The target is a PABS domain-containing protein from Gammaproteobacteria, and the sequence used may cover only one domain. The binding site consists of a helix end, the loop that follows it, and neighbouring helices and loops.

Target sequence: MRLYGDGMVVHQSQTDEGVIEVVDTGDSRSMHFGTFPRQSSMRISMPHALELSYTQAMMGSLLLNPTPRRALVVGLGGGSVVKFLLHHFPDCQVDVIEYRQDVIDVAQSYFGVPTDNPNLNIQLGDGYLHVSRCFYDTDLSYDLLLVDAYDHNGMAASVGVQAFFDACAGIMTANGVLSINLWGSERANFNTTMQRINQSFDNRAMILPVENKGNVIALATNFDVSHAQLKQLRSKVDDWEMRYQVNLPKALQNLIRQNRNFISRLFA

Starting minibinder, 69 residues: MRRFAPAVQQISRKRLNGERLTERDVADFKAAYDAGRLTEKELRVVKILLRDSPEDAALFARIVGPGVL

Modelled complex:
Amino acid sequence: MRLYGDGMVVHQSQTDEGVIEVVDTGDSRSMHFGTFPRQSSMRISMPHALELSYTQAMMGSLLLNPTPRRALVVGLGGGSVVKFLLHHFPDCQVDVIEYRQDVIDVAQSYFGVPTDNPNLNIQLGDGYLHVSRCFYDTDLSYDLLLVDAYDHNGMAASVGVQAFFDACAGIMTANGVLSINLWGSERANFNTTMQRINQSFDNRAMILPVENKGNVIALATNFDVSHAQLKQLRSKVDDWEMRYQVNLPKALQNLIRQNRNFISRLFA
Amino acid sequence: MRRFAPAVQQISRKRLNGERLTERDVADFKAAYDAGRLTEKELRVVKILLRDSPEDAALFARIVGPGVL
Repeated sequence: MRLYGDGMVVHQSQTDEGVIEVVDTGDSRSMHFGTFPRQSSMRISMPHALELSYTQAMMGSLLLNPTPRRALVVGLGGGSVVKFLLHHFPDCQVDVIEYRQDVIDVAQSYFGVPTDNPNLNIQLGDGYLHVSRCFYDTDLSYDLLLVDAYDHNGMAASVGVQAFFDACAGIMTANGVLSINLWGSERANFNTTMQRINQSFDNRAMILPVENKGNVIALATNFDVSHAQLKQLRSKVDDWEMRYQVNLPKALQNLIRQNRNFISRLFA
Repeated sequence: MRRFAPAVQQISRKRLNGERLTERDVADFKAAYDAGRLTEKELRVVKILLRDSPEDAALFARIVGPGVL
């Protein structure tokens, strides 16, 4: 009996960290941790495309920094955001921290994550420990931090603590953007997490909802986001939507609405 | 990968270990700051490390001056 309906299981492995299955259904390849929900999805005919809606929302960060030059990705999954960055921003250095070696192996073998791109560095490790070492020990900074640290049990507890967000703020450049995938359905935990992000980023956190999903993407910056800056992006977002295949016009609308209530406009 | 300047390494190490800063630690920071030897990240990291250490922050304000961080 097939758990995945008409899908073809093209890989199955089990380690101490759990099961990984790779399933093909038509032009779709998905990664599963032994359960029906997809952990990652790829369009086989266009591997760099962002298929899951939360990954598209995470790339709403481009509205706040449209030309990332160095990104840190915490949580590899099938590599969707990594491949997106390498394709659209070929001069961007992409550092990746992934806790599970079997996830790295599957991403490289089945999801088109390159093994020989000089702008990609994948390290096995704990995302919190890596960010903490960068904060305390090195002069390395990032202008994009993408955090997607979930497993079948939920978000890793270490990436929800105050010290993690303090370290994120410390390792981001003046133009840097944090984009983090959160569970919005556990209201008290979500509210506590947003309070911690805002404390680290001087109340510069914003949210992007993920349509018809329990996810919410939090964006945070080390710079003020003005209403005028966001309005200027209106002339660009249609071209960016076409280029990136991400609904950036809707994301921009959400950011403008959030910013309107906070800051009086000088221009009406 | 570039390591921090020695004055910042010392502050970072002590704050990681829960140790209080001395006047010498802060004076070494001031000397590096006045010489233009500190990066934007080094300034940002020290600012963040002082947020939860009021006594060290007060020492910084006295020796380095308010508003530097």

All structures, and all gains, losses and ties in binding, are computed rather than measured. The binder meets the site with its N-terminal loop and helices 1 and 3. Each mutant is made from, and compared with, the template, meaning the best design so far. Mutations are always in the binder.

Phe4Tyr/Lys41Leu changes two contacts. Phe4, in the N-terminal loop, lies across target residues Phe135 to Asp139, while Lys41, in helix 3, hydrogen-bonds to the target backbone at Cys134, Thr138 and Leu140. The predicted verdict is greatly reduced binding. No reliable complex emerges. Leucine cannot make the lysine's hydrogen bonds, a plausible cause, although this pair does not separate the mutations.

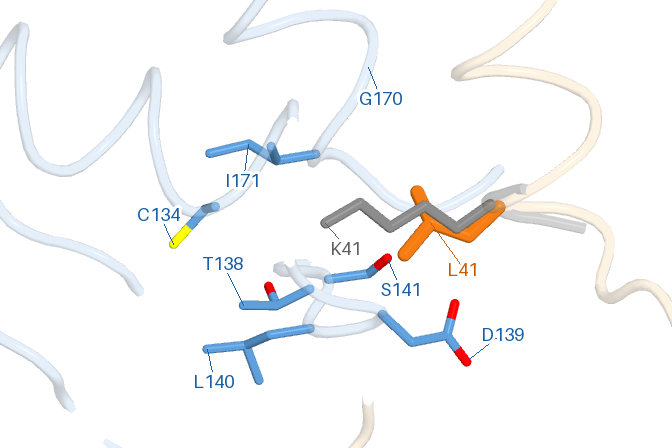
Lys41Leu is overlaid on the template's pose near target Cys134, Thr138 and Leu140, with the old side chain gray, the new one orange and target residues blue. Here and below, any dashes link polar atoms that lie close in one sampled model; the text follows the consensus of the predictions, so the two can differ.

Lys41Arg/Ile48Val keeps the charge at position 41 and shortens Ile48, which touches target Phe135, Asp166 and Ala169 from helix 3. It yields a binder expected to grip far less firmly than the template. Arg41 bonds to target Thr138, Leu140, Ser141 and Gly170 but misses Cys134, and Val48 reaches only Phe135. Both the shifted bonds and the thinner packing may contribute.

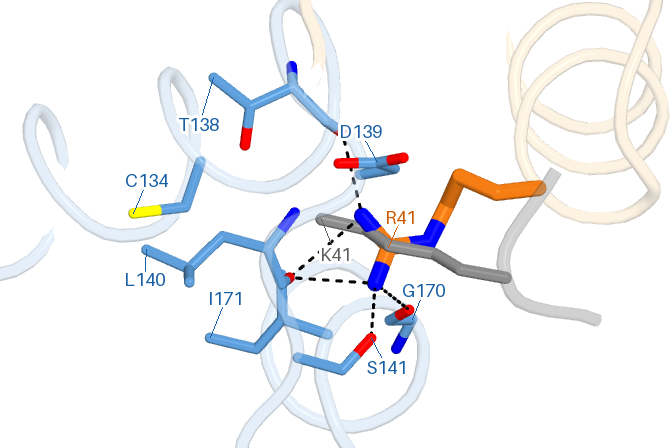
Lys41Arg is shown with target Cys134, Thr138, Leu140, Ser141 and Gly170.

Ile48Val alone removes one carbon from that three-residue contact. The mutant registers as a large computed regression. The binder can no longer be placed with confidence, suggesting that isoleucine's extra bulk helps seat helix 3.

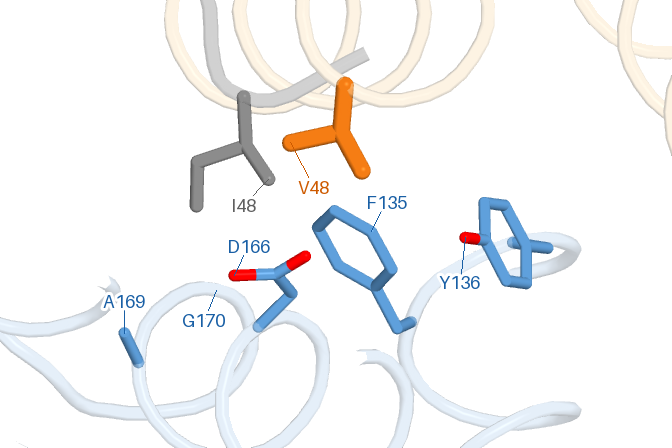
Ile48Val is shown with target Phe135, Asp166 and Ala169.

Lys41Arg alone replaces the compact amine that bonds to target Cys134, Thr138 and Leu140 with a broad guanidinium group. The verdict is reduced predicted binding. Arginine bonds to the backbone of Asp139, Leu140 and Gly170, and binder Phe4 loses some packing. Positive charge is apparently not enough without lysine's geometry.

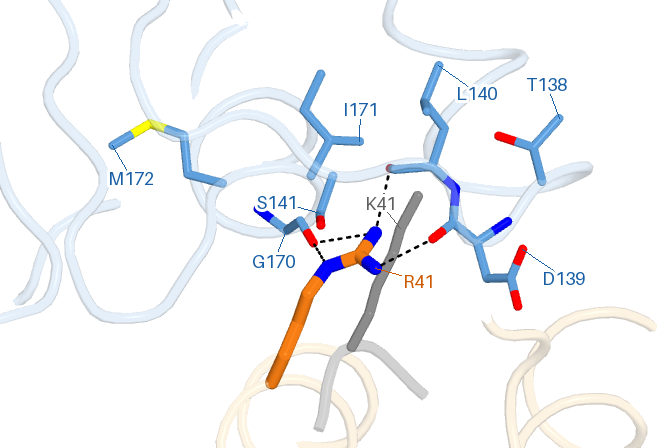
Lys41Arg is shown with target Asp139, Leu140 and Gly170.

Lys41Met puts an uncharged chain of similar length in place of the lysine, which also rests against target Asp139, Leu140 and Ile171. The resulting binder is predicted to hold much less firmly. It has no dependable pose, which points to the amine and its backbone bonds as the features that matter.

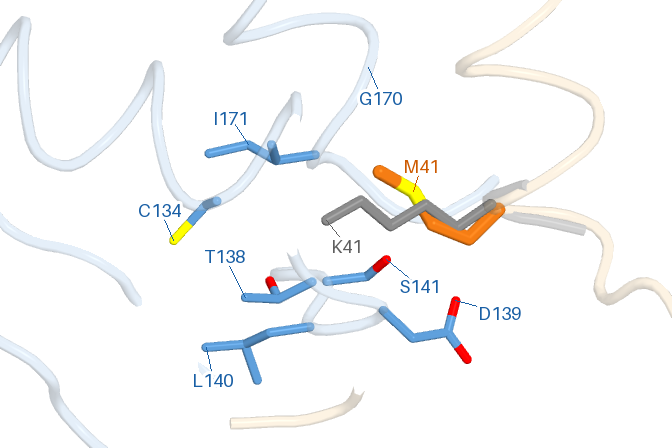
Lys41Met is overlaid on the template's pose near target Cys134, Thr138 and Leu140.

Glu42Asp/Arg44Val alters helix 3, where Glu42 grazes target Asp139 and Arg44 hydrogen-bonds to the target backbone at Ala169, Gly170 and Met172. This mutant marks a steep predicted decline from the template. Its placement is uncertain. Losing the arginine's bonds is the likelier cause, but neither mutation is isolated.

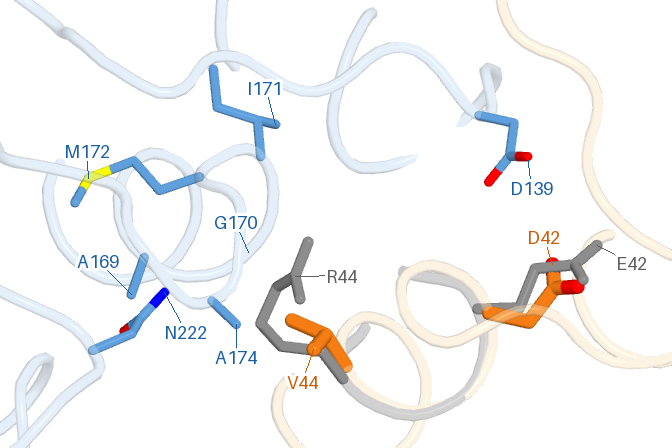
Glu42Asp/Arg44Val is overlaid on the template's pose near target Asp139, Ala169, Gly170 and Met172.

Phe4Met/Ser12Ala removes the ring spanning target Phe135 to Asp139 and a helix 1 hydroxyl that bonds to the backbone of target Tyr136. The computed verdict is essentially unchanged binding, and the template stays. Met4 still touches Tyr136, Thr138 and Asp139, while Ala12 hardly reaches Tyr136. The contacts do not explain why these losses cost so little.

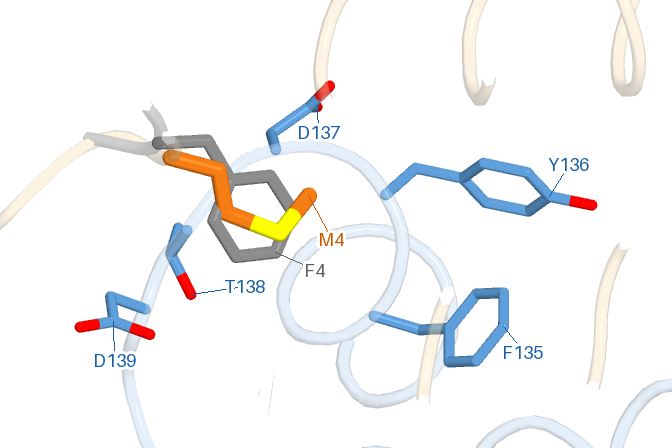
Phe4Met is shown with target Phe135 through Asp139.

Arg3Gln/Leu49Ile changes a loop residue that brushes target Asp137 and a helix 3 leucine lying against target Phe135 and Tyr136. It yields a binder with a far weaker modelled grip. No trustworthy pose results. Isoleucine branches closer to the backbone and may fit the two rings poorly, though losing Arg3 could also matter.

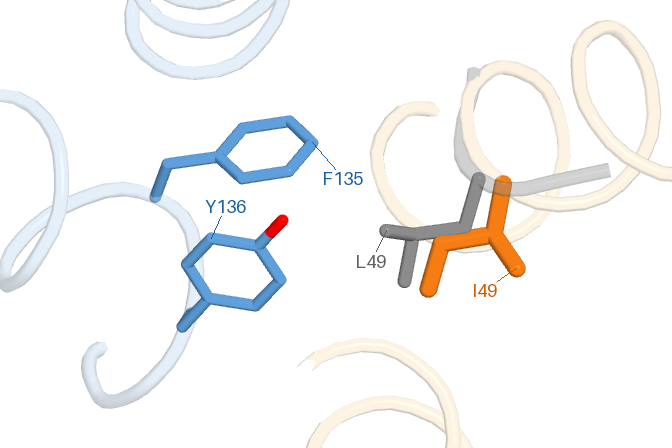
Leu49Ile is overlaid on the template's pose near target Phe135 and Tyr136.

Arg2Val replaces a loop residue that meets target Asp139 through both a salt bridge and a backbone-to-backbone hydrogen bond. The prediction shows no real change from the template, which is kept. Valine retains the backbone bond and the packing, so the salt bridge seems dispensable.

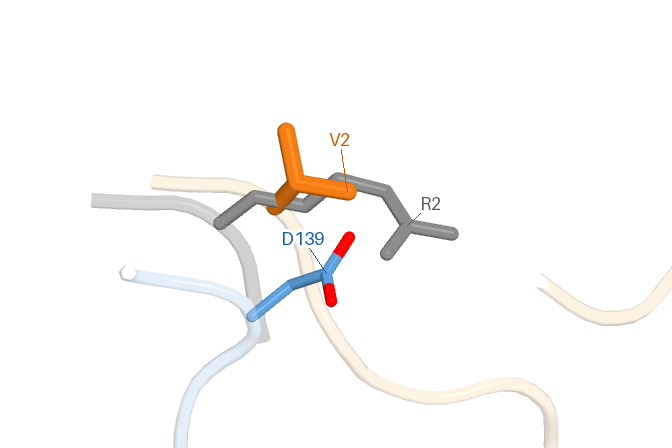
Arg2Val is shown with target Asp139.

Arg3Asn/Arg44Tyr replaces the arginine near target Asp137 and the one bonded to target Ala169, Gly170 and Met172. The verdict is sharply reduced predicted binding. The complex cannot be modelled reliably. Tyrosine probably cannot reproduce the several hydrogen bonds of Arg44, but the share due to Arg3Asn is unknown.

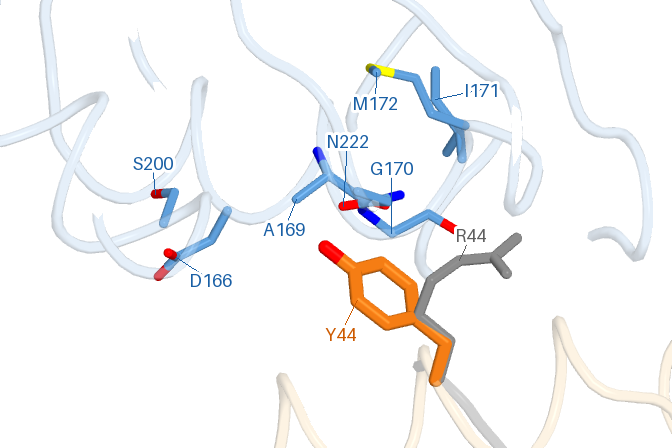
Arg44Tyr is overlaid on the template's pose near target Ala169, Gly170 and Met172.

Phe4Tyr alone adds a hydroxyl to the ring covering target Phe135 to Asp139. It yields a binder predicted to grip more firmly, and this becomes the template. Tyr4 keeps the packing and adds hydrogen bonds to the backbone of Phe135 and Thr138, the likely source of the gain. The earlier loss with Phe4Tyr/Lys41Leu therefore points to the leucine.

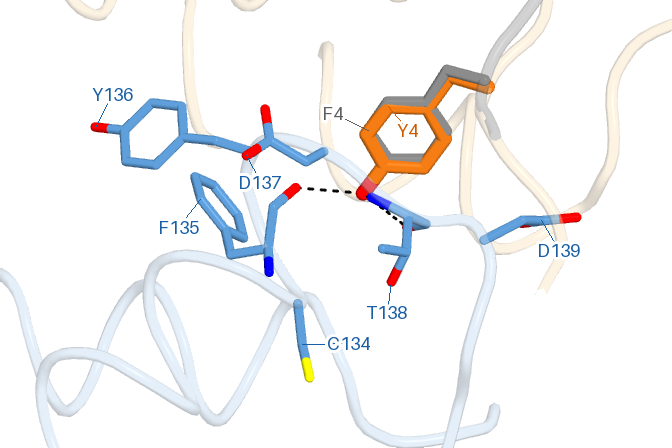
Phe4Tyr is shown with target Cys134 through Asp139.

Met1Tyr changes the binder's first residue, which leans on target Thr138. The mutant is a computed improvement and is carried forward. Tyr1 touches target Leu140 as well as Thr138, suggesting that a broad ring covers this loop better. Binder Arg2 also gains bonds to target Asp139, while binder Thr39 loses its own.

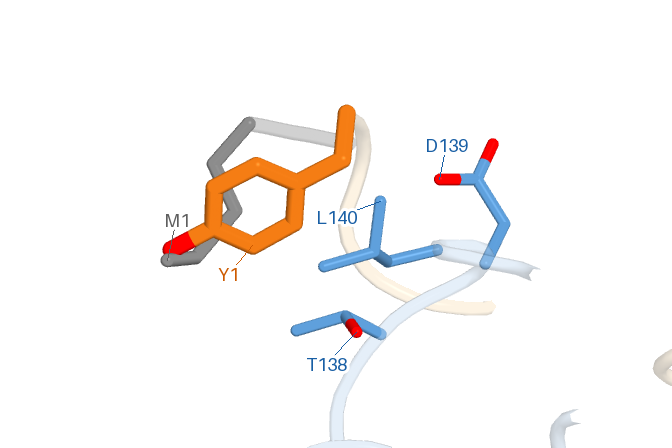
Met1Tyr is shown with target Thr138, Asp139 and Leu140.

Arg44Lys conserves the charge of the residue bonded to target Ala169, Gly170 and Met172. The predicted verdict is much weaker binding. Lys44 only skims Ala169 and Gly170 and makes none of those bonds. Arginine's reach and multiple hydrogen-bond donors appear to matter beyond its charge.

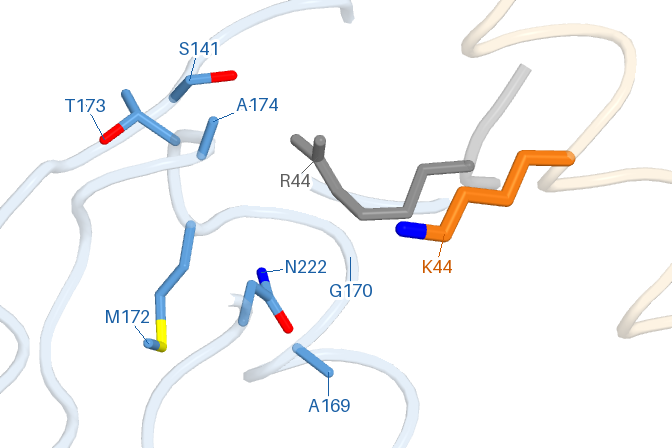
Arg44Lys is shown with target Ala169, Gly170 and Met172.

Arg3Met/Ser12Ala replaces an arginine in marginal contact with target Asp137 and Thr138, and the serine bonded to target Tyr136. This binder is expected to hold far less firmly than the template. It finds no convincing pose. Ser12Ala is tolerated alongside Phe4Met, so suspicion falls on Arg3Met, although the sparse contacts of Arg3 offer no explanation.

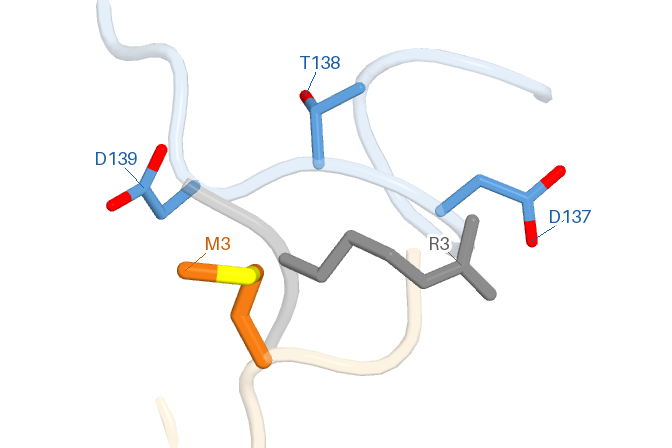
Arg3Met is shown with target Asp137, Thr138 and Asp139.

Leu16Arg/Arg51Lys changes a helix 1 leucine resting on target Tyr136 and a helix 3 arginine salt-bridged to target Asp166. The pair is a predicted advance and becomes the template. Arg16 keeps the Tyr136 contact and adds a salt bridge to target Asp137, while Lys51 trades its bridge for a hydrogen bond to the backbone of target Gln199. Either or both could account for the gain.

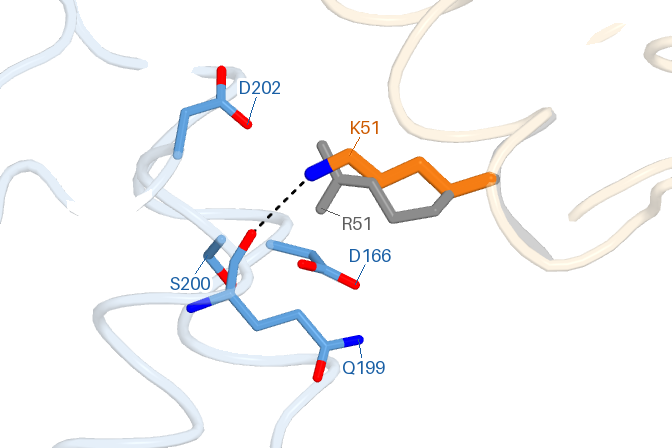
Arg51Lys is shown with target Asp166 and Gln199.

Arg16Asp reverses the charge of the residue touching target Tyr136 and Asp137. The computed verdict is greatly reduced binding. Asp16 still meets Tyr136, but the salt bridge is gone, and repulsion from Asp137 probably adds to the cost.

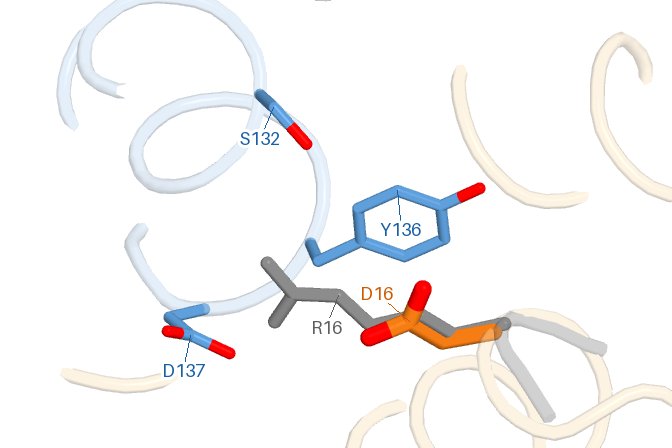
Arg16Asp is shown with target Ser132, Tyr136 and Asp137.

The best design carries Met1Tyr/Phe4Tyr/Leu16Arg/Arg51Lys. It has a confidently modelled interface and is predicted to bind far better than the starting minibinder.

Final sequence: YRRYAPAVQQISRKRRNGERLTERDVADFKAAYDAGRLTEKELRVVKILLKDSPEDAALFARIVGPGVL

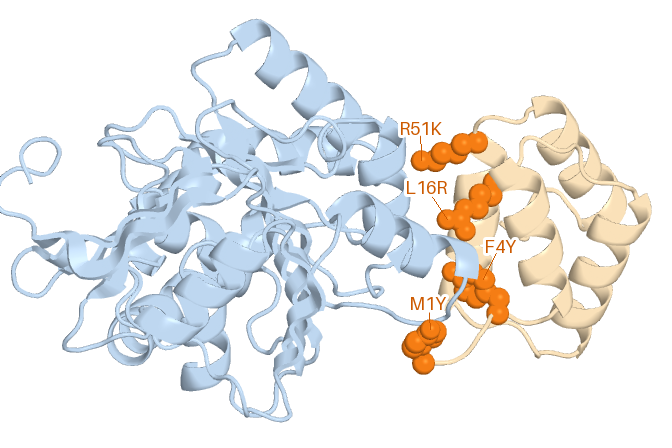
The final complex is shown with the target pale blue, the binder pale orange and the side chains that differ from the start as orange spheres.

The predictions favor a binder that hydrogen-bonds to the target's exposed backbone while covering target Phe135 and Tyr136. Helix 3 carries the core, with lysine at position 41, arginine at 44 and isoleucine at 48, supported by hydrophobic Val45 and Leu49. The reason for preferring Arg44 is less certain, since the final model shows it only packed against target Gly170. Around this core, the predictions favor tyrosines at binder positions 1 and 4, and Arg16 together with Lys51, while position 2 seems to act mainly through its backbone.

They disfavor uncharged residues at position 41, exchanging lysine and arginine at 41 or 44, shortening Ile48, and an acidic residue at 16. Arg3 and Leu49 are prudently retained, because every mutant that alters them fares far worse in prediction, although neither is changed alone.